# Reading a nanobody interface one swap at a time

The target was the SAV-6107-like HEPN domain-containing protein from *Parenemella sanctibonifatiensis*.

Target sequence: MMANSDPEARHRIDGLLWEADQVRSVAQRHLRAYAAAVAVGDLVLTARLPGHRPGAIPLSRIWRVLCRVAPEYAEWGLFFDSLTGRHREVLDGAQPSSREADDLLRDATSFRDRVVARLHHPAYRGRQLSEQRRRLASLGW

Starting nanobody: QVQLQESGGGLVQPGGSLRLSCAASGSSISDYQMGWYRQPPGKQREWVATIFTDGETIYADSVKGRFAISRDNAKNTVYLQMNDLKPEDTAVYYCNALRDRSNSWGQGTQVTVSS

Every structure and every binding outcome in this talk was computed, and none was measured in a laboratory.

## 1. Q33I

Predicted affinity of the binder for the target following Q33I, with the parent sequence as reference, decreased by a large margin. The parent sequence stayed as it was.

Position 33 sits in CDR1, the first of the nanobody's three variable loops. In the parent model, the binder's Gln33 used its side chain for two hydrogen bonds, one to the backbone of the target's Leu78 and one to the target's Asp81. The swapped-in Ile33 had only faint contact with either residue. Elsewhere, the binder's Arg101 lost its salt bridge with the target's Asp107. A likely reason is that isoleucine, being a pure hydrocarbon, could not replace the hydrogen bonds that glutamine had been making.

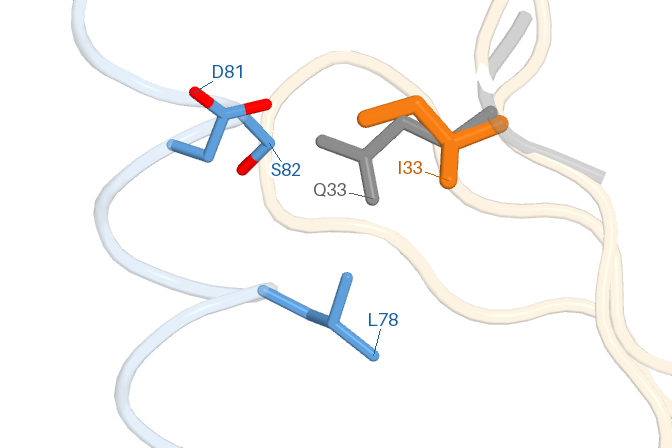
Close-up of Q33I, with the old side chain in gray, the new one in orange and the target's Leu78, Asp81 and Ser82 in blue. In every panel, a dashed line is a polar contact in that particular model; the text goes by what most predictions agree on, which may be fewer bonds.

## 2. T50I

It was T50I that was being evaluated next, and the resulting binder was predicted to be a far looser binder of the target than the parent sequence. The swap was not carried forward.

Thr50 belongs to CDR2, the second variable loop, and it packed against the target's Leu78. Ile50 packed against the same leucine, so the local contact survived. What changed was the rest of the model: the binder settled in a shifted position, Gln33 lost its hydrogen bond to the target's Asp81, and the binder's Gln44 no longer packed against the target's Arg133. Perhaps the bulkier, fully greasy side chain was poorly accommodated here, and the cost was paid at other positions.

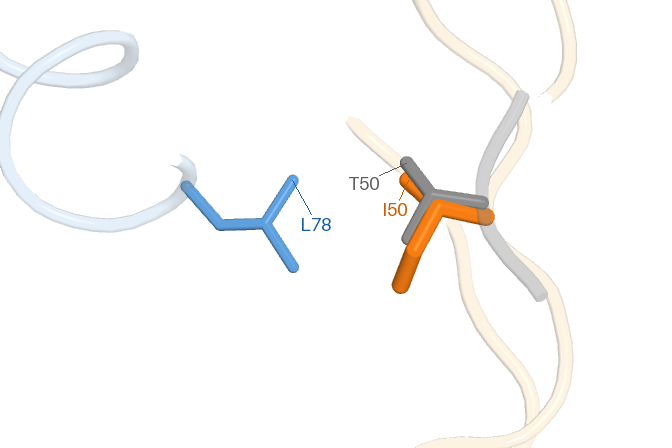
Close-up of T50I beside the target's Leu78.

## 3. D54Y

With D54Y, this binder was predicted to grip the target much worse. The parent sequence remained in place.

Asp54, also in CDR2, formed a salt bridge with the target's Arg64, pairing a negative charge with a positive one. Tyr54 still reached that arginine, but through a hydrogen bond only. Three other contacts disappeared: Gln33 with the target's Asp81, the binder's Tyr37 with the target's Trp141, and Glu56's salt bridge with the target's Arg61. The simplest inference is that a neutral tyrosine was a weaker partner for arginine than a charged aspartate.

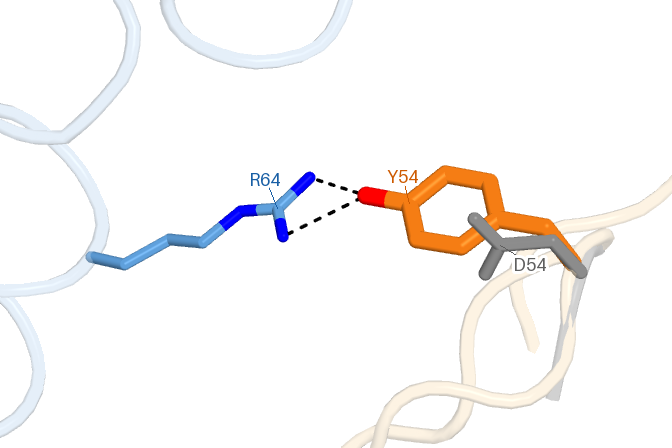
Close-up of D54Y, with the old binder laid onto the new pose and the target's Arg64 drawn.

## 4. F52I/E56K/D100G

Next came the substitution set F52I/E56K/D100G: standing against the parent sequence, it was predicted to underperform by a wide margin. None of the three swaps was kept.

Two of these positions are in CDR2 and one is in CDR3, the third variable loop. In the parent, Phe52 packed against the target's Arg64 and Leu78. Glu56 made salt bridges with the target's Arg61, Arg64 and Arg68. Asp100 contributed a hydrogen bond between its own backbone and that of the target's Ser82. The mutant could not be placed on the target with any certainty, so its new contacts can't be read. Putting a positive lysine among three arginines looks unfavorable on charge alone, but with three swaps made together, this mutant couldn't say which one mattered.

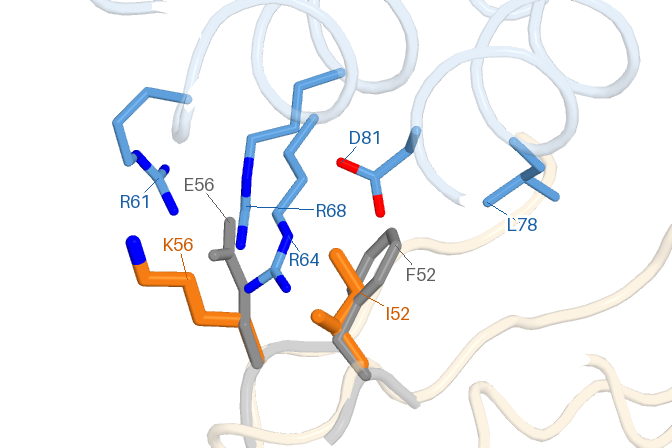
Close-up of F52I/E56K, with the variant laid onto the earlier design's pose and the target's Arg61, Arg64, Arg68, Leu78 and Asp81 drawn.

## 5. I29V

The I29V variant was predicted to bind more strongly than the parent sequence. It became the new parent, now carrying Val29.

Position 29 is in CDR1, but neither the old isoleucine nor the new valine held any steady contact with the target. The swap was a small one, trimming a greasy side chain while keeping its character. The contacts do not explain the gain.

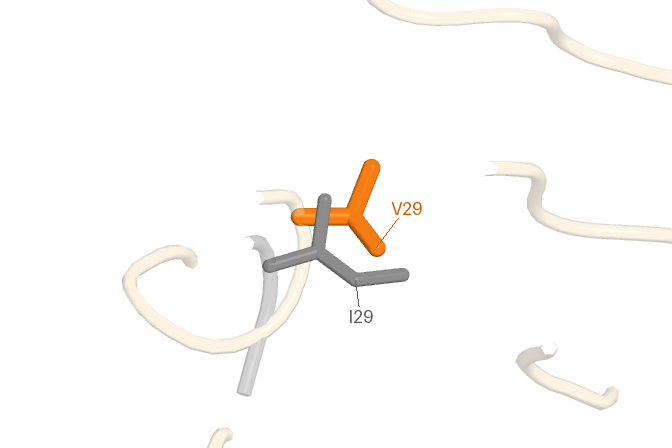
Close-up of I29V, where no target residue is close enough to be drawn.

## 6. N96I

Predicted affinity of the binder for the target following N96I, with the parent sequence as reference, decreased. The parent, with its Val29, was retained.

Asn96 is in CDR3, and in the parent it made only a glancing contact with the target's Trp141. Ile96 made no lasting contact at all. The swap exchanged a polar side chain for a greasy one, but so slight a change at the interface leaves the loss largely unexplained.

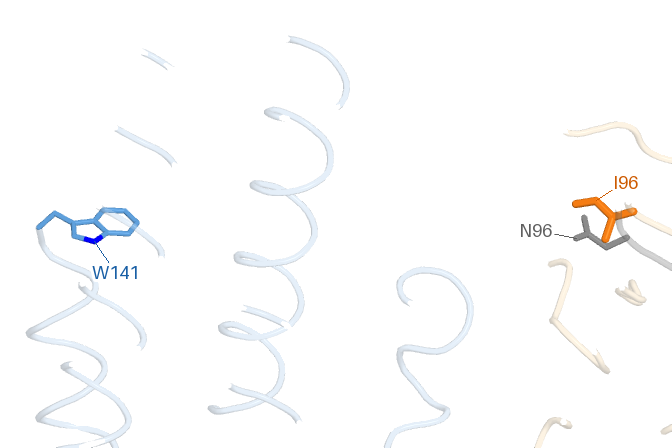
Close-up of N96I near the target's Trp141.

## 7. I58F

It was I58F that was being evaluated here, and the resulting binder was predicted to be a far looser binder of the target than the parent sequence. Ile58 was kept.

Ile58, in CDR2, packed against the target's Cys67, a small and fairly greasy partner. Phe58 packed against the target's Arg64 and Arg68 instead, and the cysteine contact was gone. Both side chains are hydrophobic, so greasiness alone can't account for the result. Size may: the larger ring possibly did not fit where isoleucine had sat.

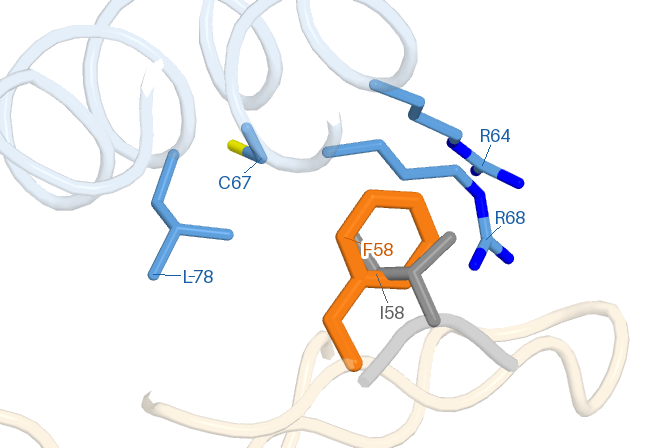
Close-up of I58F with the target's Arg64, Cys67, Arg68 and Leu78.

## 8. F52Y

With F52Y, this binder was predicted to grip the target worse. The swap was dropped.

Phe52 packed against the target's Arg64, Leu78 and Asp81. Tyr52 kept the first two partners and lost the third. Tyrosine is essentially phenylalanine with a hydroxyl group added, so the aromatic ring was still there. The extra polar group may have been unwelcome at this spot, since the model showed no new hydrogen bond to pay for it.

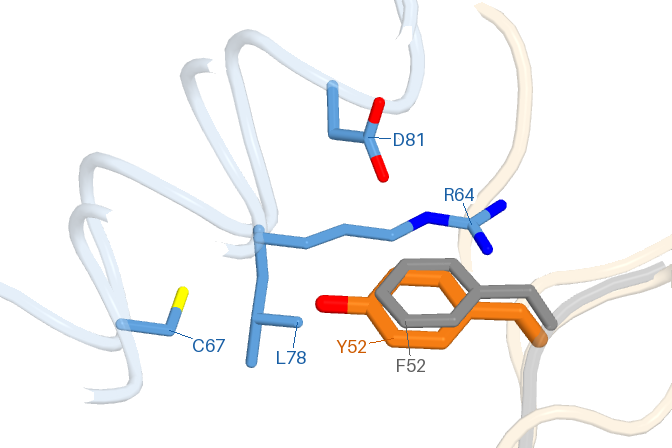
Close-up of F52Y with the target's Arg64, Cys67, Leu78 and Asp81.

## 9. E56Q/L98T/D100F

The substitution set this time was E56Q/L98T/D100F: standing against the parent sequence, it was predicted to underperform heavily. All three swaps were left behind.

Glu56 had salt bridges with the target's Arg61 and Arg64; Gln56, similar in size but uncharged, kept just a hydrogen bond to Arg64. In CDR3, Leu98 had packed against the target's Leu78, Ser82 and Trp141, while the shorter, more polar Thr98 held nothing steadily. Phe100 did gain packing against the target's Leu83, where Asp100 had made only light contact with Ser82, Leu83 and Arg86. Lost charge and lost greasy packing could each have contributed, but the mutant doesn't separate them.

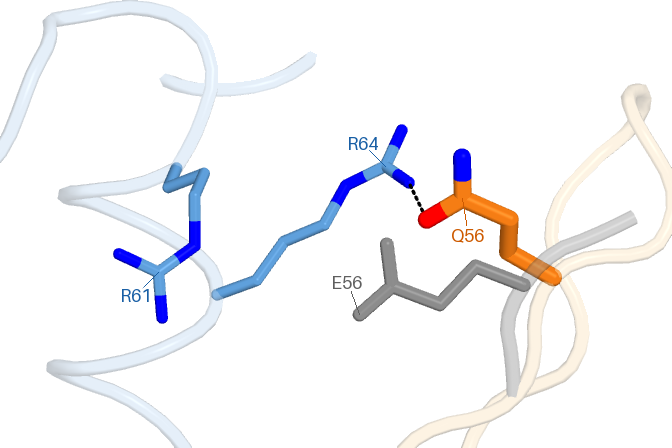
Close-up of E56Q with the target's Arg61 and Arg64.

## 10. E56K

The E56K variant was predicted to bind far less strongly than the parent sequence. Glu56 stayed.

This time the lysine swap stood alone. The parent's Glu56 bridged the target's Arg61 and Arg64, and the mutant had no reliable placement on the target from which to read a replacement contact. The likely reason is charge: lysine is positive, as both arginines are, so an attraction would have become a repulsion.

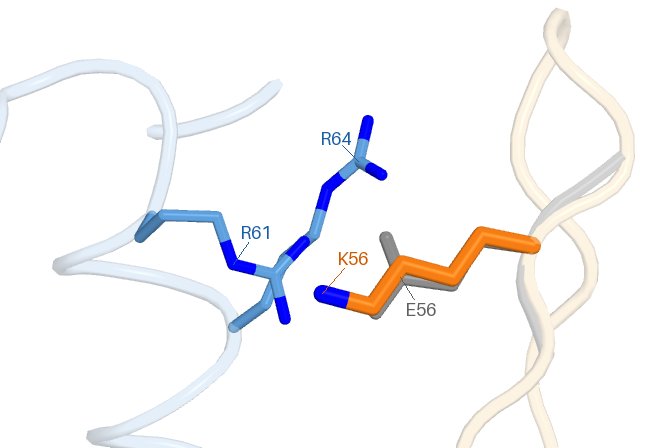
Close-up of E56K, with the variant laid onto the earlier design's pose and the target's Arg61 and Arg64 drawn.

## 11. D54F

Predicted affinity of the binder for the target following D54F, with the parent sequence as reference, decreased sharply. Asp54 was retained.

Here again the parent had a salt bridge between Asp54 and the target's Arg64, and the mutant's modelled position was too uncertain to interpret. Phenylalanine has neither a charge nor a hydrogen-bonding side chain to offer that arginine. Taken with the earlier tyrosine swap, this suggests that an aromatic ring was no substitute for the negative charge.

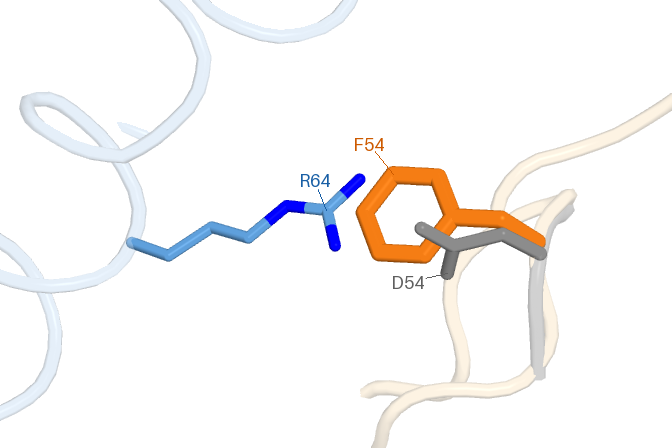
Close-up of D54F, with the variant laid onto the earlier design's pose and the target's Arg64 drawn.

## 12. L98I

It was L98I that was being evaluated, and the resulting binder was predicted to be a tighter binder of the target than the parent sequence. It became the new parent, now carrying both Val29 and Ile98.

Leu98 had packed against the target's Leu78, Ser82 and Trp141. Ile98, equally greasy but differently branched, kept only Leu78. The gains were elsewhere: Gln33 picked up a hydrogen bond to the backbone of the target's Ser82 and packed against that serine too. Those new contacts may have outweighed the packing lost at position 98.

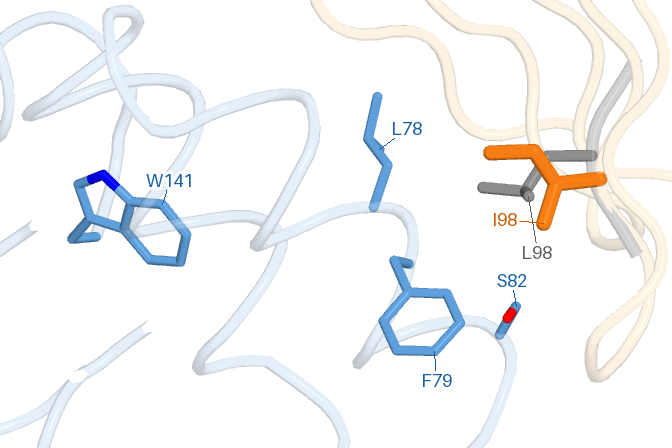
Close-up of L98I with the target's Leu78, Phe79, Ser82 and Trp141.

## 13. F52Q/D100Y/R101S

With F52Q/D100Y/R101S, this binder was predicted to grip the target much worse. The parent was unchanged.

Phe52 had packed against the target's Arg64 and Leu78, and Asp100 had made a backbone hydrogen bond to the target's Ser82. Arg101, in CDR3, had packed against the target's Phe79 and Asp103 and formed a salt bridge with Asp107. The mutant gave no dependable view of what replaced them. Serine cannot supply arginine's positive charge, and glutamine lacks phenylalanine's ring; either could have hurt, but the blame can't be divided.

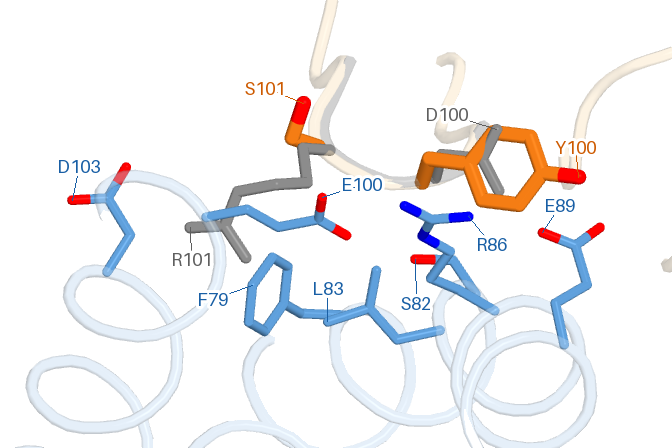
Close-up of D100Y/R101S, with the variant laid onto the earlier design's pose and the target's Phe79, Ser82, Leu83, Arg86, Glu89, Glu100 and Asp103 drawn.

## 14. S102D

A single substitution followed, S102D: standing against the parent sequence, it was predicted to match it, near enough. The parent kept its Ser102.

Neither Ser102 nor Asp102, both in CDR3, had a steady contact with the target. The model did lose the backbone hydrogen bond from the binder's Asp100 to the target's Ser82, yet the predicted affinity hardly moved. The contacts don't show why that loss cost so little.

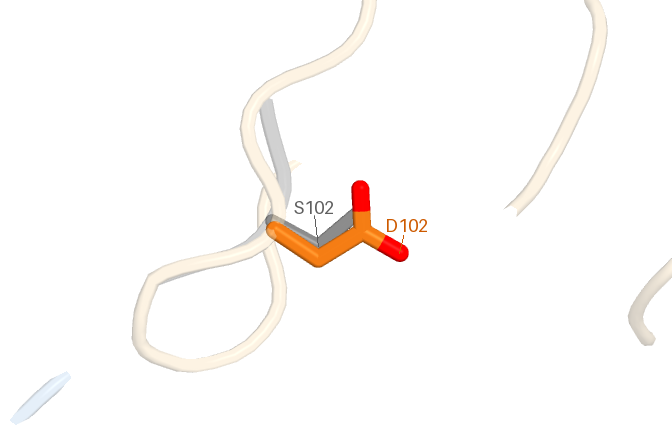
Close-up of S102D, where no target residue is close enough to be drawn.

## 15. Q33H/D100G/S102D

The Q33H/D100G/S102D variant was predicted to bind more strongly than the parent sequence. All three swaps were carried forward.

Gln33 had bonded to the backbones of the target's Leu78 and Ser82 and packed against that serine. His33 instead made a hydrogen bond to the target's Asp81 and packed against both Asp81 and Ser82. Gly100 kept the backbone hydrogen bond to Ser82, which needs no side chain from the binder. Asp102 still touched nothing steadily. Around them, the binder's Trp47 gained packing against the target's Arg68, Arg101 gained a salt bridge with the target's Asp103, and Ile98 moved from the target's Leu78 to its Phe79. Histidine's ability to both hydrogen-bond and pack may have helped, but the three swaps came together and the credit stays shared.

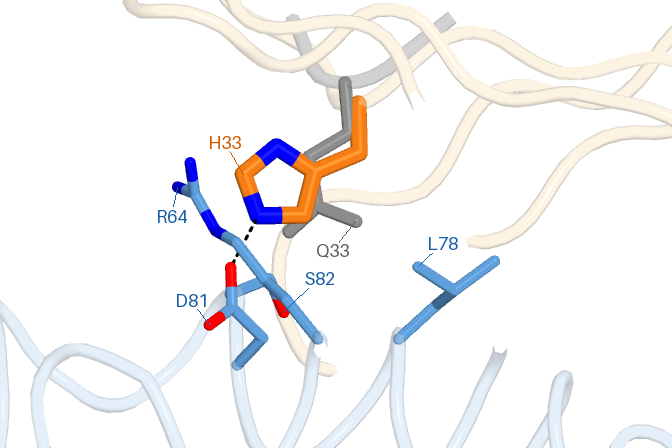
Close-up of Q33H with the target's Arg64, Leu78, Asp81 and Ser82.

## The design that came out

The last mutant was the overall best, predicted to bind far more strongly than the starting nanobody. It carried I29V/Q33H/L98I/D100G/S102D.

Final sequence: QVQLQESGGGLVQPGGSLRLSCAASGSSVSDYHMGWYRQPPGKQREWVATIFTDGETIYADSVKGRFAISRDNAKNTVYLQMNDLKPEDTAVYYCNAIRGRDNSWGQGTQVTVSS

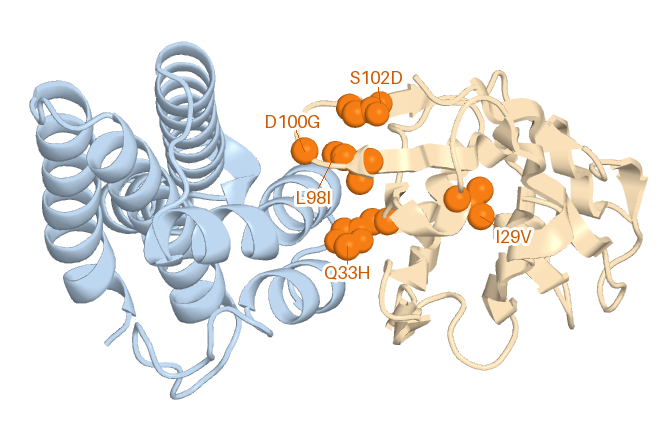
The whole final complex, with the target in pale blue, the binder in pale orange and the side chains that differ from the start as orange spheres.

## What this target wants from a binder

The predictions favored negative charge in CDR2, facing the target's arginines. Asp54 answered Arg64, and both aromatic replacements were costly. Glu56 answered Arg61 and Arg64; lysine alone was very damaging there, and glutamine appeared only within a losing set.

Alongside those charges, they favored greasy side chains of the right size. Phe52 outdid tyrosine, while isoleucine and glutamine were tried there only in losing combinations. Ile58 suited the neighborhood of the target's Cys67 better than phenylalanine did. Thr50 was best left alone, since isoleucine cost a great deal even while touching the same leucine.

At position 33, the predictions favored a side chain that can hydrogen-bond near the target's Leu78, Asp81 and Ser82. Glutamine served, isoleucine did not, and histidine arrived in a winning set. In CDR3, position 98 favored isoleucine over leucine, with threonine seen only in a losing set. Arg101 faced the target's acidic Asp103 and Asp107, so a positive charge makes sense there, though its loss was never tested alone. Position 100 seemed to work through its backbone: glycine kept that bond in the final design, although it had also appeared in a losing set, as had phenylalanine and tyrosine.

Things to avoid, then, are positive charge at position 56, aromatic rings in place of Asp54, and probably extra bulk at positions 50 and 58. Some effects came from residues with little or no contact, such as the gain from Val29 and the loss from N96I, so an interface map alone would not have accounted for everything here.